The starting design was a nanobody that sat against the helices and adjoining loops of a bacterial calcium-binding protein, using its CDR3 together with part of CDR2 and the framework. Every structure and binding outcome described here was predicted by computer, and none was measured.

Target sequence: MPKPKRPALNRAREHRITYEIVVDAYTPEERAIGWHCYLDDKLRFPFNARCISTRKISPLKKGEEVEVVGMAPSDDCMKEMFVIVGFAGRRLGVPLAQLDPVKPDKATREAMEDWRYWQQMGWEF

Starting nanobody: EVQLLESGGGEVQPGGSLRLSCAASGFTFSDYVMSWYRQAPGKQREWVSTIDTDGITYYAESVKGRFTISRDNAKNTLYLQMSSLRAEDTAVYYCAKLLSSRTSSGFALFRIHYWGQGTLVTVKP

Computed backbone of the complex, before any changes:
């Protein structure tokens, strides 16, 4: 049997999202800011990541490793979360969902998995 | 007027235990979802635990198995029993009264209606 396309329901992760990440957020902008603040606080920058998908808005190819150095400005994250990476001697913004962390610490792994869960469940801001 | 008064904080050694209490007044306590949050210096608030109106409990992964939330609706009191305390548990702990909000795209939303004043928990390094 083929595996499901989206992750299995994870109630603990849903409750962290509900009660921590997007609590008190009534508008799409407030939810985006909640996610931005959470990721900015929990991701341990810098960390290495590998590109796992292609996007028209990103020059990264699958398998490329980059160093993630911070969140993109919150104004650039109103539809999805973007991070700043070092690539070819320059800094650029790429979708966070495009990346999988390489040997991350526990906090970075949890935060990256929380964002992936939100994306894969199909929830919008 | 709604009041939430936390107590029970203090200094403890690693591995120690504390019991926090939150005395509630000015509302029908049994009608509301109640939560504990904490905030360490220089960090964002962090969700700790929630108990709903039916007594179902939810925990952040970082405290699961070590902390127990409970409520006594006859005494209008919320509790947090903390055990196996670690240095990273050092924070001001807040009791929160939650109010349900509009449902977005299949995801339940909550608002923190009131916070208490907080009680400081210090776990010595």
């Amino acid at each position: 049997m083929p595996k499901p396309k989206r992750p299995a329901l994870n109630r603990a992760r849903e409750h962290r999202i509900t009660y921590e990440i997007v609590v008190d957020a009534y508008t799409p902008e407030e939810r985006a800011i909640g996610w931005h603040c959470y990721l900015d606080d929990k991701l341990r920058f810098p960390f290495n990541a590998r590109c796992i998908s292609t996007r028209k808005i990103s020059p990264l190819k699958k398998g490329e490793e980059v160093e993630v150095v911070g969140m993109a400005p919150s104004d650039d994250c109103m539809k999805e979360m973007f991070v700043i990476v070092g690539f070819a001697g320059r800094r650029l913004g790429v979708p966070l969902a495009q990346l999988d962390p390489v040997k991350p610490d526990k906090a970075t792994r949890e935060a990256m998995e929380d964002w992936r869960y939100w994306q894969q469940m199909g929830w919008e801001f | 007027e709604v009041q939430l008064l936390e107590s029970g904080g203090g200094e403890v050694q690693p591995g120690g235990s504390l019991r926090l209490s939150c005395a509630a007044s000015g509302f029908t306590f049994s009608d509301y979802v109640m939560s504990w949050y904490r905030q360490a210096p220089g960090k964002q608030r962090e969700w700790v635990s929630t108990i709903d109106t039916d007594g179902i409990t939810y925990y952040a992964e970082s405290v699961k198995g070590r902390f127990t939330i409970s409520r006594d609706n006859a005494k209008n009191t919320l509790y947090l029993q903390m055990s196996s305390l670690r240095a990273e548990d050092t924070a001001v702990y807040y009791c929160a009264k939650l109010l349900s909000s509009r449902t977005s795209s299949g995801f339940a939303l909550f608002r923190i209606h009131y916070w208490g004043q907080g009680t400081l928990v210090t776990v010595k390094p």

Residues are numbered sequentially along each chain, not by an antibody scheme. The target's Tyr19 lay at the center of the interface, surrounded by the binder's Tyr37, Trp47, Thr50, Tyr58, Leu98 and Phe110. In CDR3, the backbones of Phe110 and Ile112 hydrogen-bonded to target Asp24, while Phe107 rested against target Ile17, Thr18, Trp118 and Trp123. Framework Glu46 formed a salt bridge with target Lys42.

The first variant combined Asp31 to Ser, Ile56 to Thr, Ala108 to Glu and Arg111 to Ile. Asp31 and Ile56 had no steady target contact, Ala108 grazed target Thr18, and Arg111 lay against target Tyr26 and hydrogen-bonded to it. The set was predicted to weaken binding and was dropped. No reliable pose emerged, so the loss of arginine's hydrogen bond was only one possible cause.

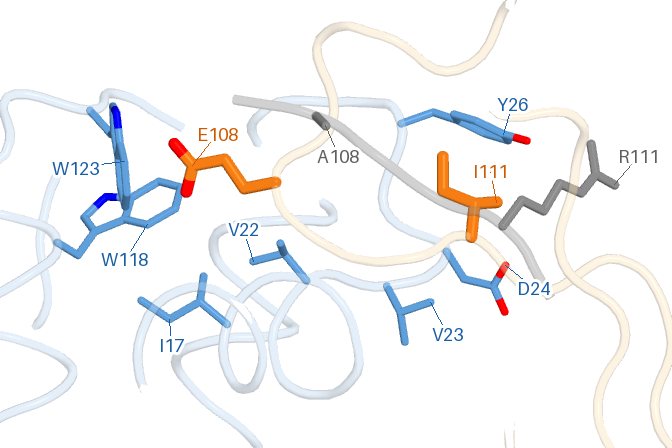
Arg111 to Ile and Ala108 to Glu, overlaid on the earlier pose near target Val22, Asp24 and Tyr26, with old side chains gray, new ones orange and target residues blue. Only one of the repeated predictions is pictured each time, with dashes for its possible hydrogen bonds; a bond that most other predictions lack is treated as absent in the text.

Arg102 to Tyr changed a CDR3 residue with no lasting hold on the target. Predicted binding weakened, and the variant could not be placed with confidence. The contacts did not explain this loss.

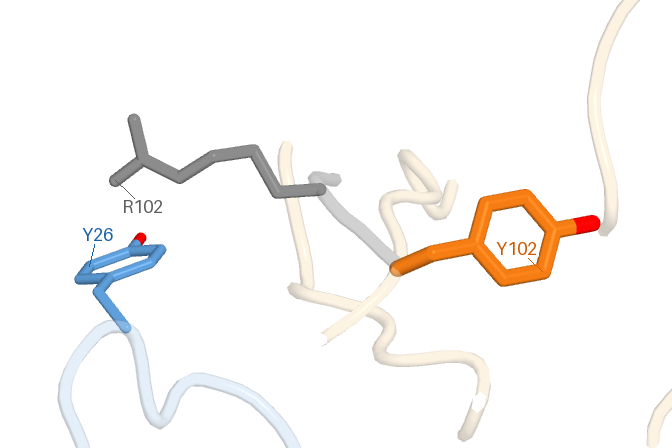
Arg102 to Tyr, with target Tyr26.

Next came Thr50 to Ile, Ser101 to Pro, Phe110 to Ile and Ile112 to Thr. On the target, Thr50 had touched Tyr19, Ser101 had brushed Tyr26, Phe110 had covered Thr18 and Tyr19, and Ile112 had met Val23, the latter two also bonding to Asp24. Together the substitutions were predicted to weaken binding, and the pose was uncertain. Reduced nonpolar contact or a loop constrained by proline could have been responsible.

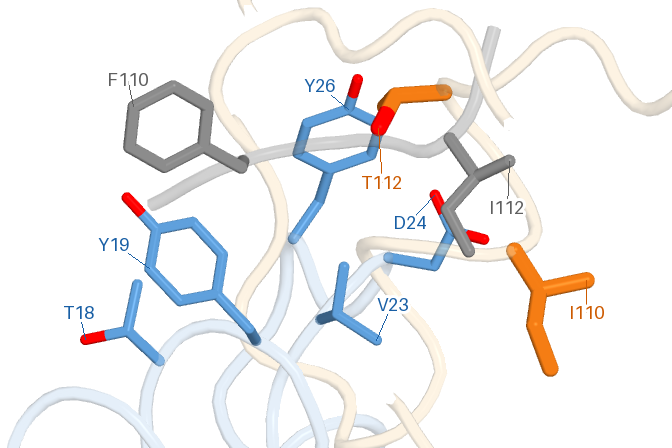
Phe110 to Ile and Ile112 to Thr, overlaid on the earlier pose beside target Thr18, Tyr19, Val23 and Asp24.

Ser101 to Ala removed the hydroxyl from a residue that only just reached target Tyr26. Predicted binding was essentially unchanged, so the starting design remained the running best. Ala101 made no steady contact, and the binder's Arg111 lost its hydrogen bond to Tyr26, suggesting that this bond contributed little.

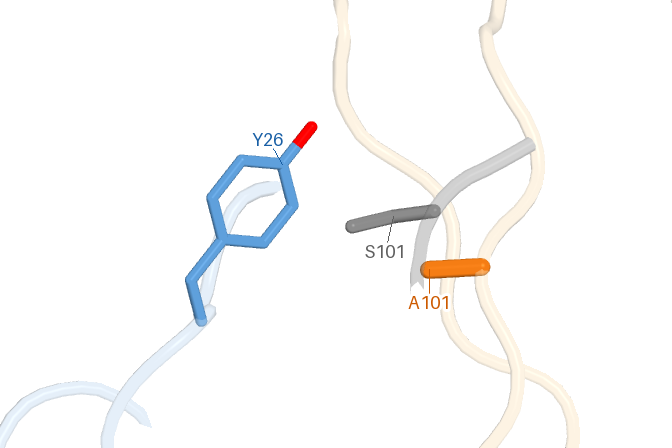
Ser101 to Ala, with target Tyr26.

Leu98 to Phe enlarged one of the CDR3 side chains pressed against target Tyr19. This was predicted to weaken binding, and no dependable pose was found. Aromatic rings often pair well, but a rigid ring may not have fitted this already crowded site.

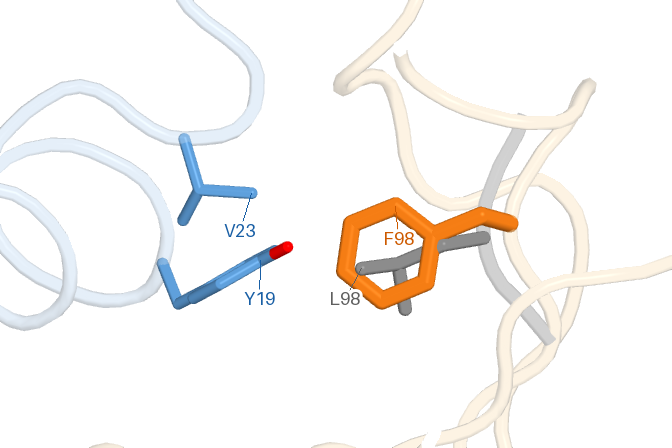
Leu98 to Phe, overlaid on the earlier pose near target Tyr19 and Val23.

Leu98 to Tyr offered target Tyr19 a hydroxyl-bearing ring in place of the same leucine. Modelled binding again fell below that of the running best, with the placement unresolved. The two results together suggested that the smaller, branched leucine suited this space better than an aromatic ring.

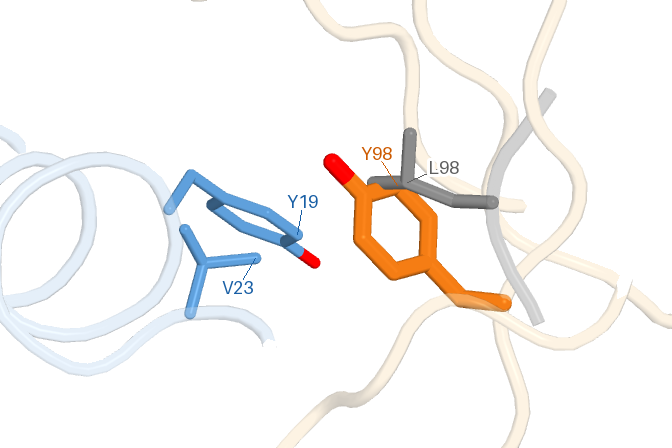
Leu98 to Tyr, with target Tyr19 and Val23.

His113 to Asp put a negative charge at a CDR3 position that had no steady target contact. The substitution was predicted to strengthen binding, and this variant became the running best. Asp113 made no steady contact either, so any effect through loop shape or overall charge remained conjecture.

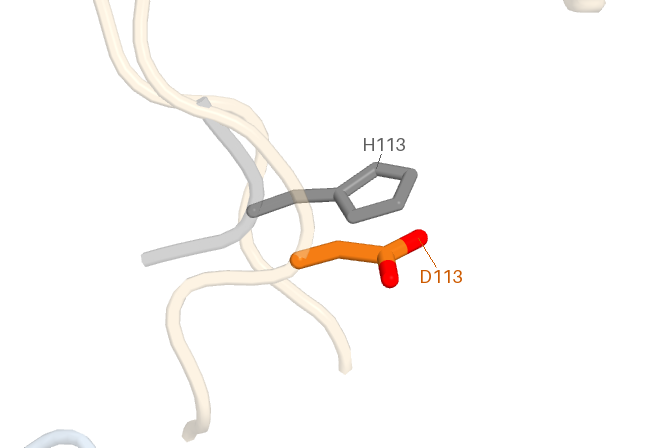
His113 to Asp, with no target residue near enough to be drawn.

On that background, Leu109 to Trp replaced a side chain lying against target Val22 and Arg31. Predicted binding weakened sharply, and leucine stayed. There was no trustworthy pose to inspect, but the bulky indole may have been too large to fit between CDR3 and the target.

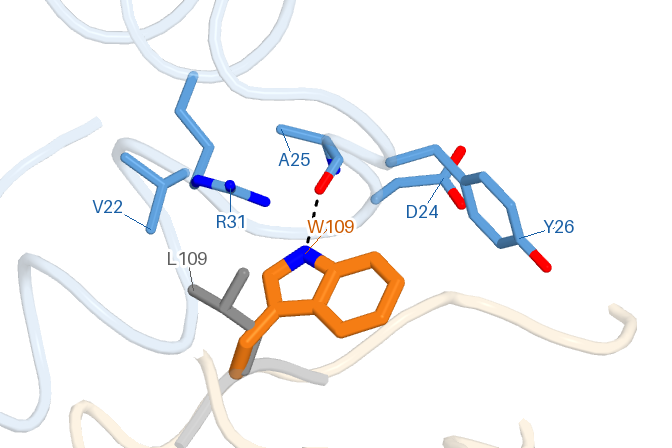
Leu109 to Trp, with target Val22, Asp24, Tyr26 and Arg31.

Phe107 to Arg exchanged a ring that contacted target Ile17, Trp118 and Trp123 for a long, positively charged side chain. Binding was predicted to strengthen, and Arg107 joined Asp113 in the running best. The arginine still lay against both tryptophans, and it added a salt bridge to target Glu14 and a hydrogen bond to target Thr18. It probably suited the site because it could cover aromatic surface while reaching polar partners that phenylalanine could not bond with.

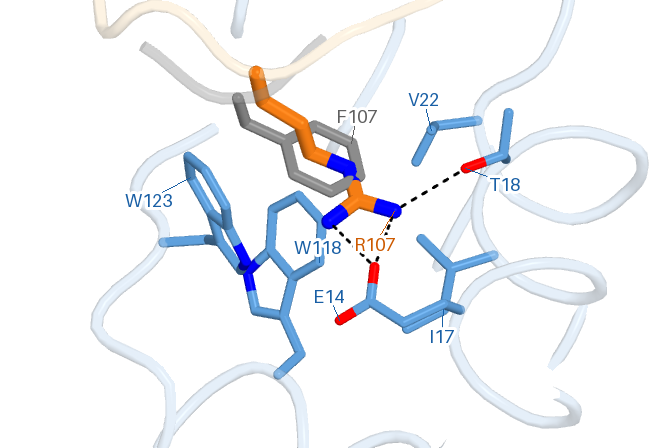
Phe107 to Arg, among target Glu14, Ile17, Thr18, Trp118 and Trp123.

Another variant combined Thr50 to Val, Tyr58 to Asn, Thr103 to Gly and Arg111 to Ala. Thr50 and Tyr58 had both touched target Tyr19, with Tyr58 also reaching His15, while Thr103 met target Arg31 and Arg111 met target Tyr26. A large loss of binding was predicted, and the set was discarded. The pose was uncertain, though trimming several contacting side chains at once plausibly removed too much surface.

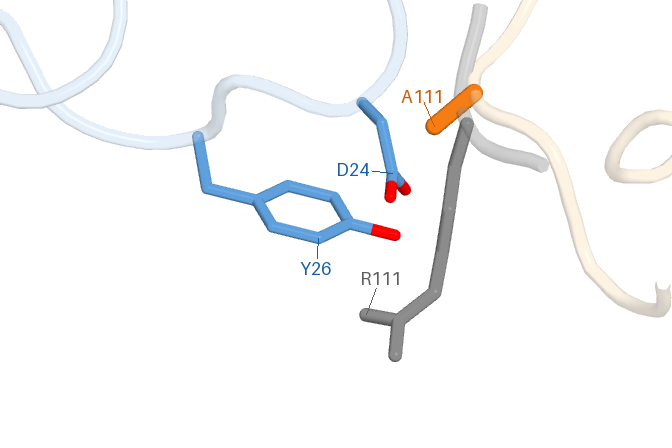
Arg111 to Ala, overlaid on the earlier pose near target Asp24 and Tyr26.

Thr103 to Ser took a methyl group from a residue resting against target Arg31. This strengthened predicted binding and was carried forward. Ser103 only skimmed Arg31, while framework Gln44 gained contact with target Cys37. The binder may have settled a little differently, since the local contact alone did not account for the gain.

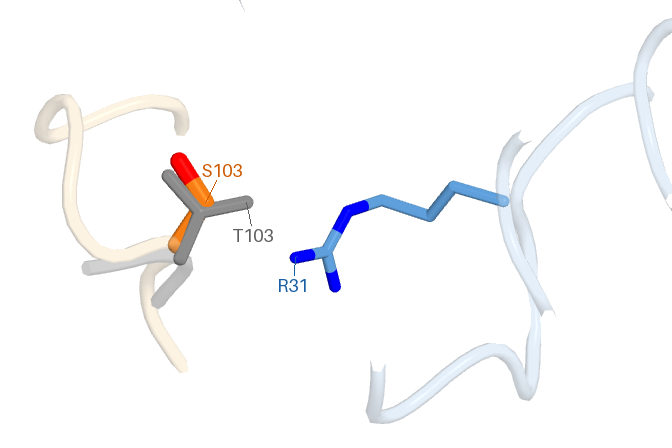
Thr103 to Ser, with target Arg31.

Arg107 to Ile, Leu109 to Trp, Phe110 to Asn and Ile112 to Asn were then made together. Arg107 had linked target Glu14 and Thr18 with the tryptophan patch, and Leu109 had touched target Arg31. Phe110 and Ile112 had covered target Thr18, Tyr19 and Val23 and bonded to Asp24. The combination was predicted to weaken binding greatly and gave no convincing pose. Trp109 had already been unfavorable alone, and losing the salt bridge and two hydrophobic side chains may have added to the cost.

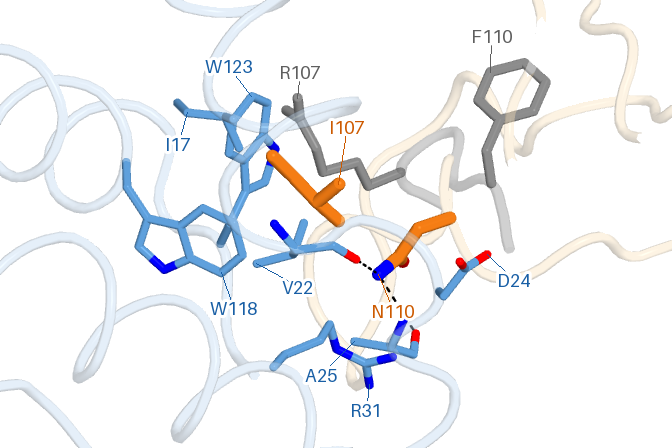
Arg107 to Ile and Phe110 to Asn, with target Ile17, Val22, Asp24, Trp118 and Trp123.

Ser105 to Asp altered a residue in glancing contact with target Trp123 and Glu124. Predicted binding held about level, and serine was retained. Asp105 leaned on Trp123 and hydrogen-bonded to the Glu124 backbone, but the binder's Ile112 lost its packing against target Asp24. That loss, or the cost of bringing two acidic residues together, may have offset the new contacts.

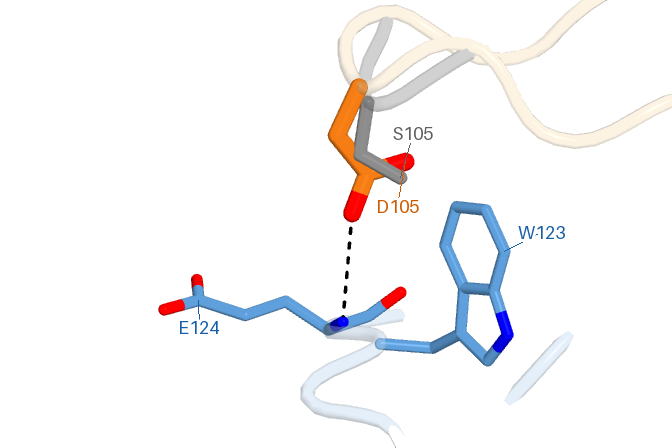
Ser105 to Asp, with target Trp123 and Glu124.

A further variant carried Leu98 to Tyr, Gly106 to Asp, Arg107 to His and Arg111 to Lys. Leu98 had contacted target Tyr19, Gly106 had grazed target Trp123, Arg107 had held its network around target Glu14, and Arg111 had lain along target Asp24 and Tyr26. Computed binding was far weaker, with no secure placement, and the running best stood. Tyr98 had been unfavorable alone, and the shorter, mostly neutral histidine was unlikely to keep the salt bridge, but the individual effects could not be separated.

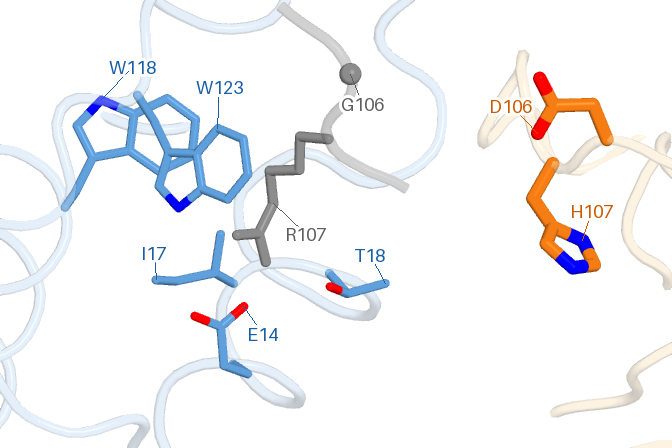
Arg107 to His and Gly106 to Asp, overlaid on the earlier pose near target Glu14, Thr18, Trp118 and Trp123.

Phe29 to Ile, Tyr58 to Phe, Arg111 to His and Ile112 to Val were also tried as a group. Phe29 had no steady target contact. On the target, Tyr58 had touched His15 and Tyr19, Arg111 had touched Asp24 and Tyr26, and Ile112 had touched Val23 and Asp24. The group was predicted to strengthen binding and was kept. Ile29 stayed out of the interface, Phe58 preserved both contacts, His111 lay against Tyr26, and Val112 retained the packing and backbone hydrogen bond at Asp24. The salt bridge from binder Glu46 to target Lys42, which had lapsed since the start, returned. Keeping the ring at 58 and a branched nonpolar residue at 112 probably preserved the fit, but no single substitution could be credited.

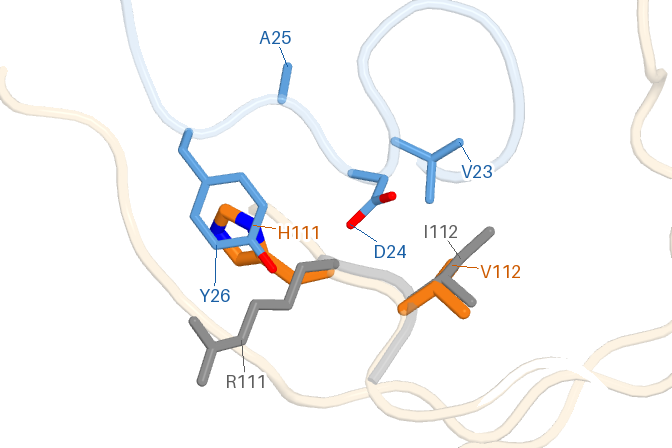
Ile112 to Val and Arg111 to His, with target Val23, Asp24, Ala25 and Tyr26.

That variant was the best overall, differing from the start by Ile29, Phe58, Ser103, Arg107, His111, Val112 and Asp113. It was predicted to bind far more strongly than the starting design, although confidence in its modelled interface was only moderate.

Final nanobody: EVQLLESGGGEVQPGGSLRLSCAASGFTISDYVMSWYRQAPGKQREWVSTIDTDGITFYAESVKGRFTISRDNAKNTLYLQMSSLRAEDTAVYYCAKLLSSRSSSGRALFHVDYWGQGTLVTVKP

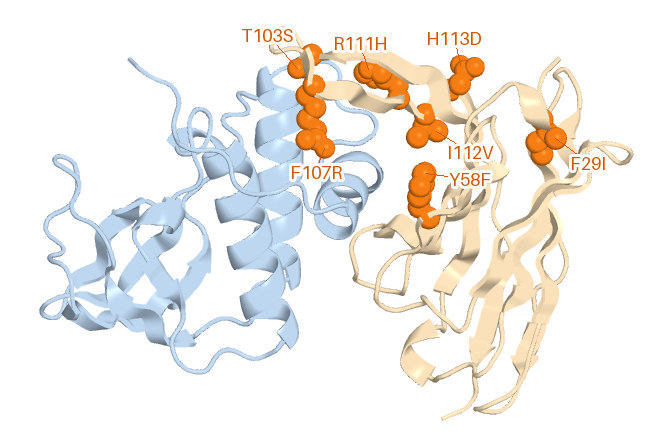
The whole final complex, with the target pale blue, the binder pale orange and the side chains that differ from the start as orange spheres.

Overall, the predictions favored a binder that enclosed target Tyr19 with aromatic residues at 37, 47, 58 and 110, alongside the smaller Thr50 and Leu98. Backbone hydrogen bonds from the nonpolar residues at 110 and 112 held target Asp24, and acidic Glu46 paired with target Lys42. At 107 they favored arginine, which could lie against the target's tryptophans while bonding to its Glu14 and Thr18. Histidine was accommodated at 111, and Ser103 and Asp113 helped for less evident reasons. They disfavored aromatic rings at 98, tryptophan at 109, tyrosine at 102, and combinations that stripped away several contacting side chains at once.